# Side-chain changes in a minibinder against an integron gene cassette protein

The target was a bacterial integron gene cassette protein, possibly a single domain of it.

Target sequence: MEQYISVYTRQQAIEDGFLVAINSLSSKLDGLAKEHYKHPICFTSALWTVVDKAVKNEKWLNDLEGVIHDILWMSRAYKTHLSPSAVHFTVIITGAGRKRNHILELHVHGGDQGEPVITIGYPEDF

Starting sequence of the 82-residue minibinder: NVPYVYETELFFFARSLGYSDDVADMYLRFYRGMYRASQQGDLTLERIRKIFGFEDKEEFARLFSQFLIDFVAFLEEMARRQ

Predicted complex (target, then binder):
């Protein structure tokens, strides 16, 4: 008889909208993500809200792939390590409010089957 | 064809030349306008000006010309780094 364990999974967080699976949004974004990282990438909903707002602000002319491409690059090129599995970096995002400098964290952790996965978000999201 | 660039790098490159945050923001908008004009198949100064919504045609031409000079320098710098 299997023991029932109530577990809130990464897949459930994606389905509930607390995480956005970048690799699943389109084949172009999957390819772009894989150019930077072999592991699947989620953005937190807080980060996604900022990205989506910036892209929808026609005054600033952001492109979704461009913003994501820039975030992924800055996470590699200009990181500061918080731990062996977490980094801290800055990216410029315009058009989502008056603040242009965004301090983000990238965390590598275990997915629902123990596989390595990546979550990117604001420090307060962790 | 206008290349895809790392926009945070472009911002900081503009700052490294001594430009203000506002000018660096303008450079990001100029790049994005240029990219969109290229995607629309009409990479002209007037198309970019209209996409950006810049009213003064002569001031735009002057600012955008300086941007192009600096953008080429930026691309060369990025190529040197890797």
């Amino acid at each position: 008889m299997e023991q029932y364990i109530s577990v809130y999974t990464r897949q459930q967080a994606i389905e509930d909208g607390f995480l956005v699976a970048i690799n699943s949004l389109s084949s172009k974004l999957d390819g772009l993500a894989k150019e930077h990282y072999k592991h699947p990438i989620c953005f937190t909903s807080a980060l996604w809200t900022v990205v989506d707002k910036a892209v929808k602000n026609e005054k600033w002319l952001n492109d979704l792939e461009g913003v994501i491409h820039d975030i992924l690059w800055m996470s590699r090129a200009y990181k500061t390590h918080l731990s062996p599995s977490a980094v801290h970096f800055t990216v410029i995002i315009t058009g989502a409010g008056r603040k242009r400098n965004h301090i983000l964290e990238l965390h590598v952790h275990g997915g629902d089957q123990g596989e390595p996965v990546i979550t990117i978000g604001y420090p307060e999201d962790f | 064809n206008v290349p895809y660039v790392y926009e945070t790098e472009l911002f900081f490159f503009a700052r490294s030349l001594g430009y203000s945050d506002d000018v660096a923001d303008m450079y990001l908008r100029f790049y994005r306008g240029m990219y969109r004009a290229s995607q629309q198949g009409d990479l002209t100064l007037e198309r970019i000006r209209k996409i950006f919504g810049f009213e003064d045609k002569e001031e735009f031409a002057r600012l955008f010309s300086q941007f192009l000079i600096d953008f080429v320098a930026f691309l060369e710098e990025m190529a040197r780094r890797q």

The site on the target included a helical Lys59 and Trp60, a loop from Leu61 to Asp63, and a helix bearing Glu65, Gly66, His69, Asp70, Trp73 and Met74. Strand residues Val91 and Ile92 and loop residues Tyr78, Thr94 and Arg100 also lined it.

All structures were predicted, and every effect on binding was judged from those models rather than measured. Each candidate was made from the best design so far, called the parent, and compared with it.

## 1. Tyr4Gln + Arg32Tyr

Tyr4Gln + Arg32Tyr was predicted to be very harmful. In the parent, Tyr4 in the binder's N-terminal loop hydrogen-bonded to target Asp63 and lay against Glu65, Gly66 and His69. Arg32, on binder helix 2, hydrogen-bonded to the target's Asn62, Thr94 and Trp60 backbone. The candidate could not be placed reliably. Tyrosine probably could not reproduce arginine's branching hydrogen bonds, but the cost of each change remained unknown.

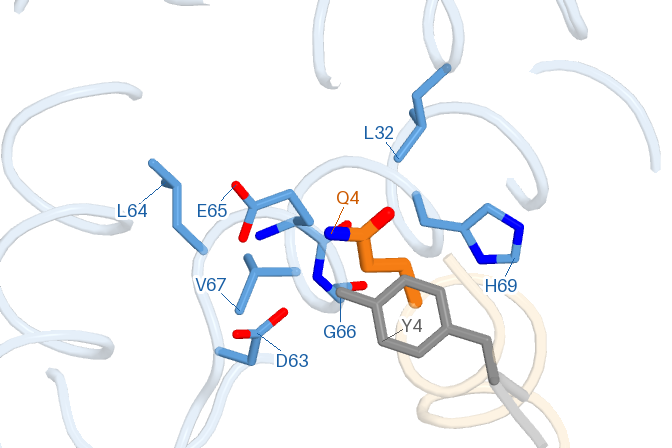
Tyr4Gln overlaid on the parent's pose near target Asp63, Glu65, Gly66 and His69, with the old side chain gray, the new one orange and target residues blue. The close-ups each come from a single predicted structure, whose polar contacts are dashed; only those that persist from model to model count as bonds in the text.

## 2. Tyr6Arg + Leu28Gln

The prediction for Tyr6Arg + Leu28Gln was strongly harmful. The binder's loop residue Tyr6 had rested on target His69 and Trp73, while Leu28 on helix 2 only grazed target Ile92 and Thr94. No dependable complex emerged. Losing aromatic packing, or making a hydrophobic helix position polar, could each have contributed.

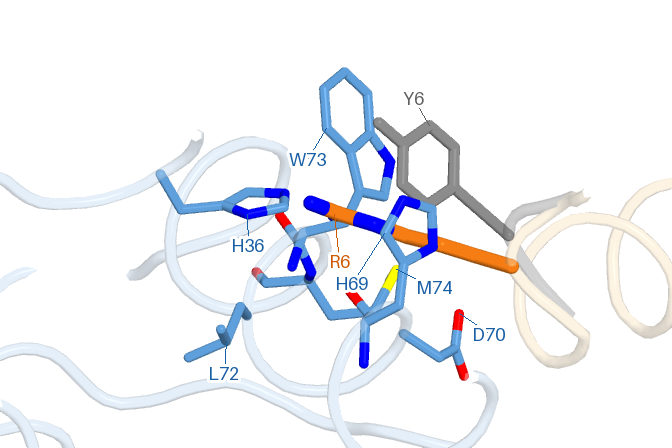
Tyr6Arg superimposed on the parent's pose beside target His69, Asp70 and Trp73.

## 3. Asp25Tyr

Asp25Tyr was predicted to be harmful. Asp25, on binder helix 2, had touched target Trp60 and formed a salt bridge with Arg100. With tyrosine, the binder's placement became uncertain. A bulky neutral ring cannot keep that charge pair, which plausibly explained the loss.

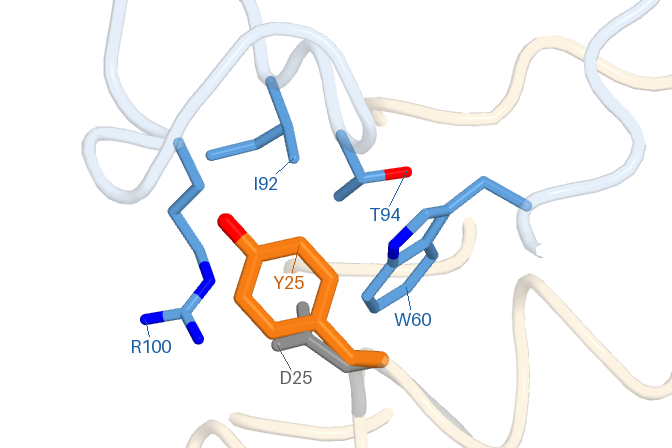
Asp25Tyr laid over the parent's pose among target Trp60, Ile92, Thr94 and Arg100.

## 4. Arg29His

On its own, Arg29His was predicted to be harmful. From binder helix 2, Arg29 had lain along target Trp60 and donated a hydrogen bond to the Lys59 backbone. The shorter, stiffer histidine may have fitted this surface poorly, although there was no trustworthy arrangement in which to check that.

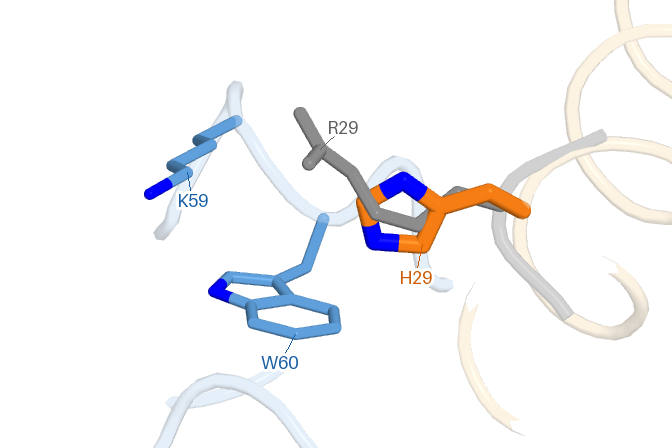
Arg29His beside target Lys59 and Trp60.

## 5. Tyr4Lys + Arg29Trp

Tyr4Lys + Arg29Trp was predicted to be harmless but no improvement, so the parent stayed. Binder Lys4 formed a salt bridge with target Asp63 and still touched His69, though no longer Glu65 or Gly66. Binder Trp29 kept contact with target Trp60 without the bond to Lys59, and binder Arg36 gained a salt bridge to target Glu58. Gains and losses may have cancelled.

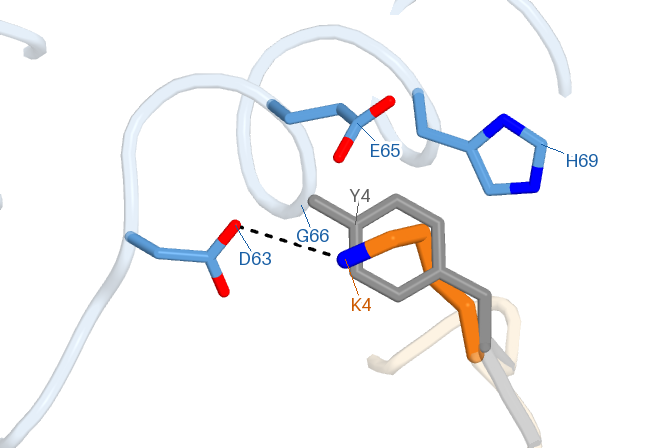
Tyr4Lys with target Asp63, Glu65, Gly66 and His69.

## 6. Phe11Trp

Phe11Trp was predicted to be very helpful, and this candidate became the parent. On binder helix 1, tryptophan met the same target residues as phenylalanine, Ile92 and Arg100. Binder Asp22 gained a salt bridge to that arginine and Asp25 packed against it, while binder Tyr4 lost contact with target Glu65 and Gly66. The larger indole probably covered the isoleucine better and offered the arginine a more electron-rich face.

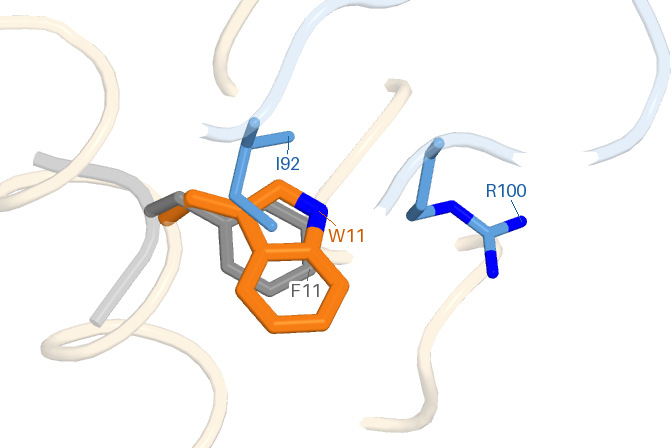
Phe11Trp against target Ile92 and Arg100.

## 7. Glu9Met + Arg36Met

Together, Glu9Met + Arg36Met were predicted to be severely harmful. Glu9 on binder helix 1 had hydrogen-bonded to target Trp73 and Tyr78, whereas methionine simply lay against Met74 and Tyr78. On binder helix 2, Met36 still touched target Leu61 but lacked arginine's bond to its backbone. Both changes traded hydrogen bonds for nonpolar contact, and the recovery of binder Tyr4's original contacts apparently did not compensate.

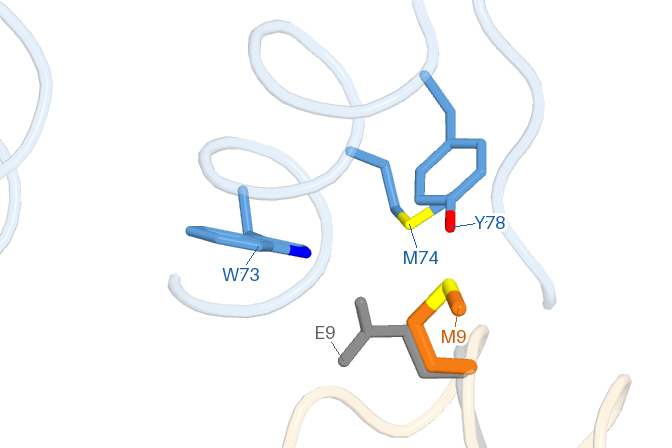
Glu9Met near target Trp73, Met74 and Tyr78.

## 8. Glu7Pro + Asp25Glu

A harmful effect was predicted for Glu7Pro + Asp25Glu. The backbone of Glu7, on binder helix 1, had hydrogen-bonded to target Asp70; proline, which has no amide hydrogen, only touched it. Binder Glu25 retained aspartate's contacts with target Trp60 and Arg100, but binder Arg32 lost its bond to the Trp60 backbone. Either missing bond could have mattered.

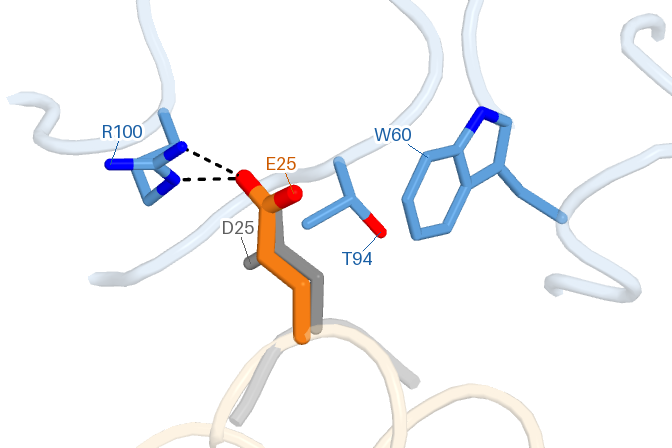
Asp25Glu with target Trp60, Thr94 and Arg100.

## 9. Trp11Asp + Arg32Gln

Trp11Asp + Arg32Gln was predicted to be highly harmful. Binder Asp11 lost contact with target Arg100 and put a charge against hydrophobic Ile92. Binder Gln32 still reached target Leu61 and Asn62 but no longer bonded to Trp60 or Thr94. The binder's Glu7, Thr8 and Phe12 also lost contacts, suggesting that the pair loosened the seating of helix 1.

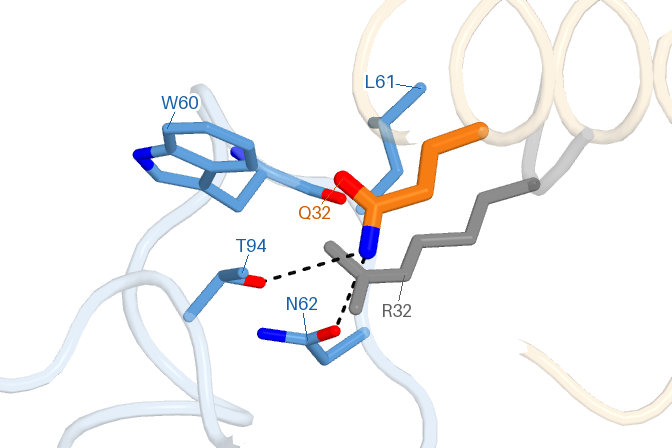
Arg32Gln among target Trp60, Leu61, Asn62 and Thr94.

## 10. Arg36Met

Arg36Met alone was predicted to be very harmful. As in candidate 7, the binder's methionine stayed against target Leu61 but could not hydrogen-bond to its backbone. This change was therefore enough for a large loss without Glu9Met. Since methionine resembles arginine's flexible stem, the charged, hydrogen-bonding tip seemed to be the important part.

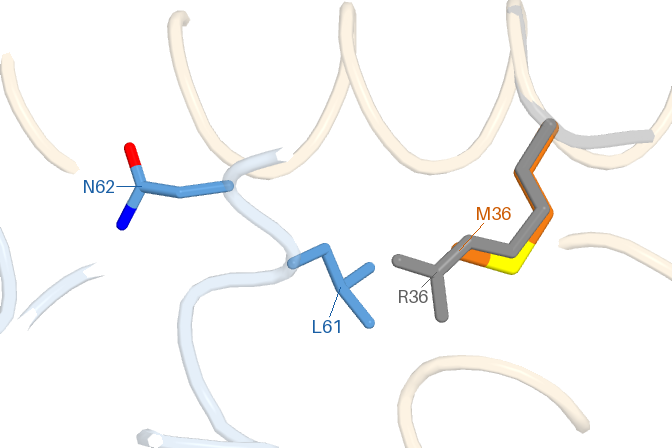
Arg36Met beside target Leu61 and Asn62.

## 11. Arg29Trp + Gly33Leu

The models rated Arg29Trp + Gly33Leu, both on binder helix 2, as strongly harmful. Trp29 kept the bond to the target's Lys59 backbone and the contact with Trp60. Leu33 pressed on target Leu61, which glycine had scarcely reached, while binder Ile51 and Phe52 lost touch with it and binder Arg32 stopped packing against target Asn62. Because Trp29 had been tolerated in candidate 5, crowding by Leu33 was the likelier cause, though it was not tested alone.

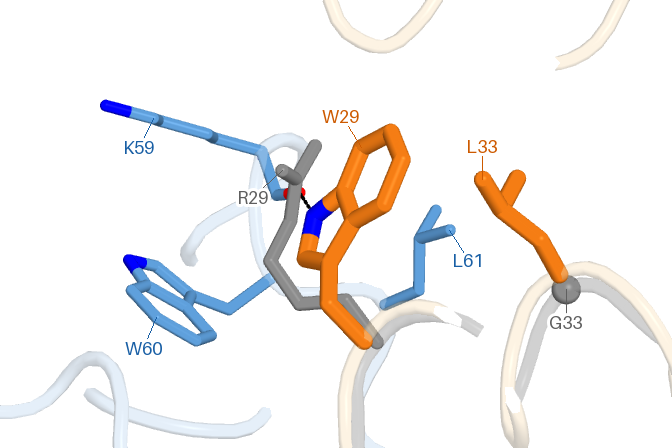
Arg29Trp + Gly33Leu facing target Lys59, Trp60 and Leu61.

## 12. Glu9Trp + Arg32Lys

Glu9Trp + Arg32Lys was predicted to be severely harmful. Binder Trp9 lay against target Trp73 and Tyr78 without glutamate's hydrogen bonds. Binder Lys32 kept the bonds to target Asn62 and Thr94 but missed the Trp60 backbone, and binder Asp22 lost its salt bridge to target Arg100. Aromatic bulk and a conserved charge apparently could not replace the original bonding geometry.

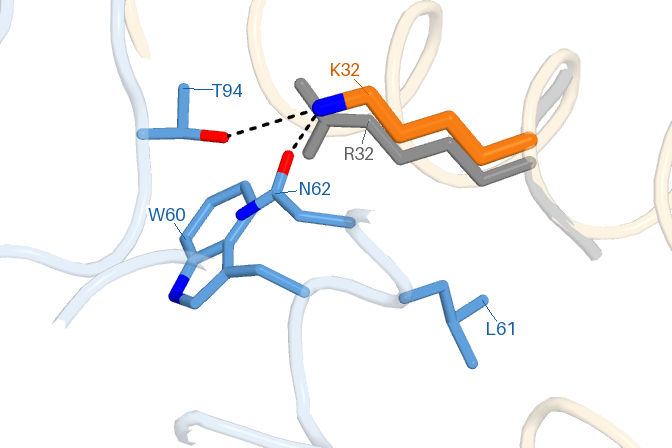
Arg32Lys with target Trp60, Leu61, Asn62 and Thr94.

## 13. Tyr4Arg + Tyr6Ser

Tyr4Arg + Tyr6Ser was predicted to be helpful, and both changes were carried forward. In the parent, binder Tyr4 touched only target His69; arginine added salt bridges to Asp63 and Glu65 and packing against Glu65 and Gly66. Binder Ser6 gave up target His69, stayed against Trp73 and hydrogen-bonded to Asp70. The loop probably matched this acidic patch better, enough to outweigh lost contacts at target Arg100 and Leu61 and the approach of binder Glu7 to the like-charged target Asp63.

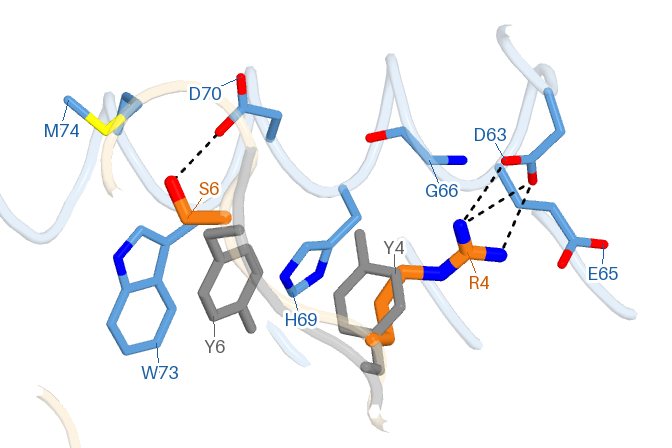
Tyr4Arg + Tyr6Ser along target Asp63, Glu65, His69, Asp70 and Trp73.

## 14. Arg29Ile + Phe52Val

Arg29Ile + Phe52Val, predicted to be helpful, gave the next parent. Binder Ile29 rested on target Trp60 without the bond to Lys59. On binder helix 3, Val52 met target Leu61, whereas the parent's Phe52 had no consistent contact. Binder Arg36 also settled against that leucine and bonded to the target backbone at Leu61 and Asn62. The compact side chains may have let this loop fit more closely, but their contributions could not be separated.

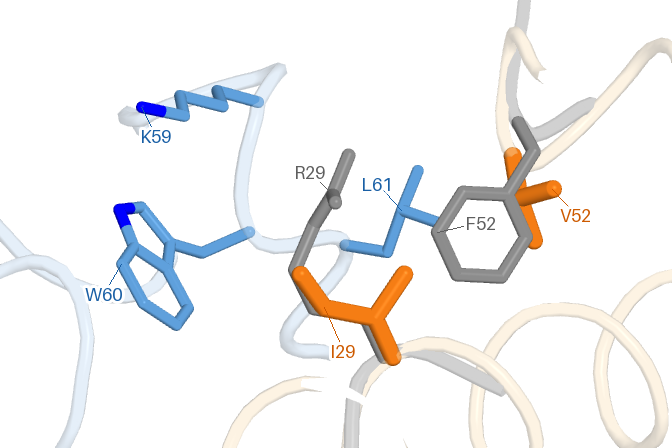
Arg29Ile + Phe52Val around target Lys59, Trp60 and Leu61.

## 15. Arg4Gly + Glu9Leu

The pairing Arg4Gly + Glu9Leu was predicted to be harmful. Binder Gly4 lost the salt bridges to target Asp63 and Glu65 and merely brushed Trp73. Binder Leu9 touched target Met74 and Tyr78 but could not hydrogen-bond as glutamate had. A new bond from the binder's Val5 backbone to target His69 seemed too little to repay these losses.

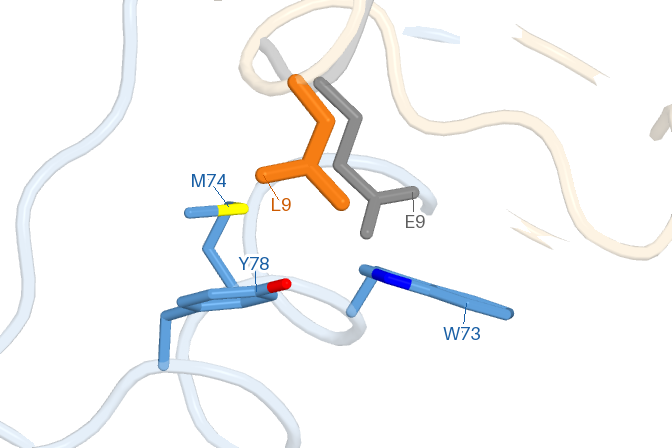
Glu9Leu beside target Trp73, Met74 and Tyr78.

## 16. Ser6Val + Glu9His

Ser6Val + Glu9His came out as harmful in the prediction. Both new binder side chains lay against target Trp73 and Met74. Gone were serine's hydrogen bond to target Asp70 and glutamate's to Trp73 and Tyr78. Extra packing again appeared a poor substitute for polar partners along this target helix.

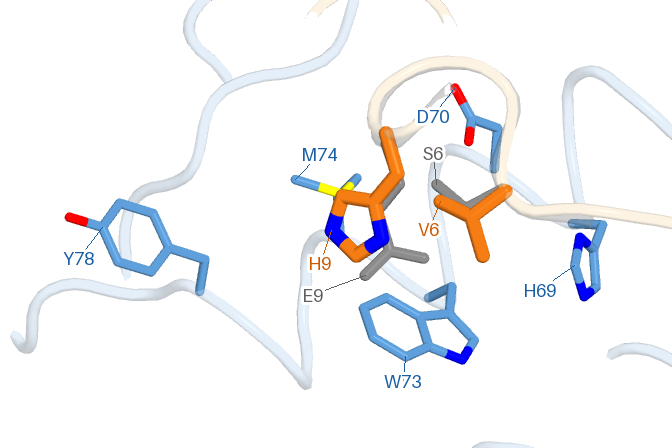
Ser6Val + Glu9His near target Asp70, Trp73, Met74 and Tyr78.

## 17. Arg4Ser + Asp25Tyr

Arg4Ser + Asp25Tyr was predicted to be very harmful. Binder Ser4 made no lasting contact in place of arginine's salt bridges. The binder shifted, and position 25 left target Trp60 and Arg100 for Met74, Val91 and Ile92, bonding to the Ile92 backbone. Binder Trp11 and Phe12 lost target Arg100 and Ile92, respectively. With charge pairs removed at both positions, the tyrosine may have competed for the surface used by helix 1.

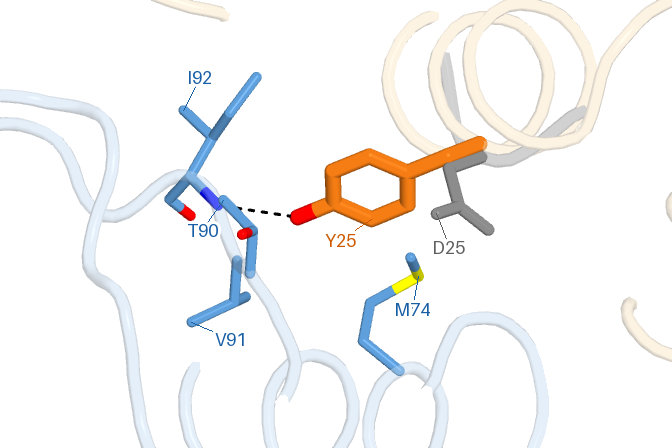
Asp25Tyr near target Met74, Val91 and Ile92, with the parent binder overlaid on the candidate's pose.

## The final design and what the target favored

Candidate 14 was the best overall, carrying Tyr4Arg + Tyr6Ser + Phe11Trp + Arg29Ile + Phe52Val. It was predicted to be far better than the starting design, and its interface was modelled with confidence.

Final sequence: NVPRVSETELWFFARSLGYSDDVADMYLIFYRGMYRASQQGDLTLERIRKIVGFEDKEEFARLFSQFLIDFVAFLEEMARRQ

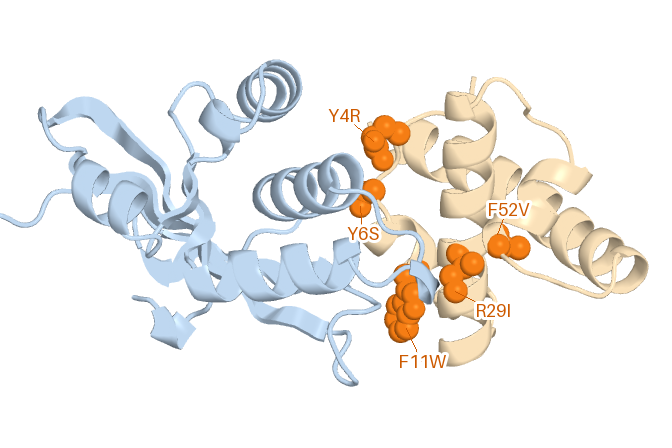
The whole final complex, with the target pale blue, the binder pale orange and side chains that differ from the start as orange spheres.

On binder helix 1, the predictions favored tryptophan at position 11 against target Ile92 and Arg100, the only gain traced to a single change. Binder Thr8 and Phe12 shared that isoleucine but were never varied. Compact hydrophobic residues at binder positions 29 and 52 were favored as a pair, against target Trp60 and Leu61.

Elsewhere the models preferred specific polar partners. The binder's Arg4 and Ser6 together suited the target's acidic Asp63, Glu65 and Asp70. Binder Glu9 accepted hydrogen bonds from target Trp73 and Tyr78, and binder Asp25 paired with target Arg100. Arginines at binder positions 32 and 36 bonded to the target stretch from Trp60 to Asn62.

The clearest things to avoid, each predicted to be harmful alone, were tyrosine at binder position 25, histidine at 29 and methionine at 36. Paired changes also argued, less directly, against proline at 7, bulk at 33 and replacing Glu9 or Arg32. Across the series, the predictions usually favored keeping a hydrogen bond or salt bridge over exchanging it for nonpolar contact.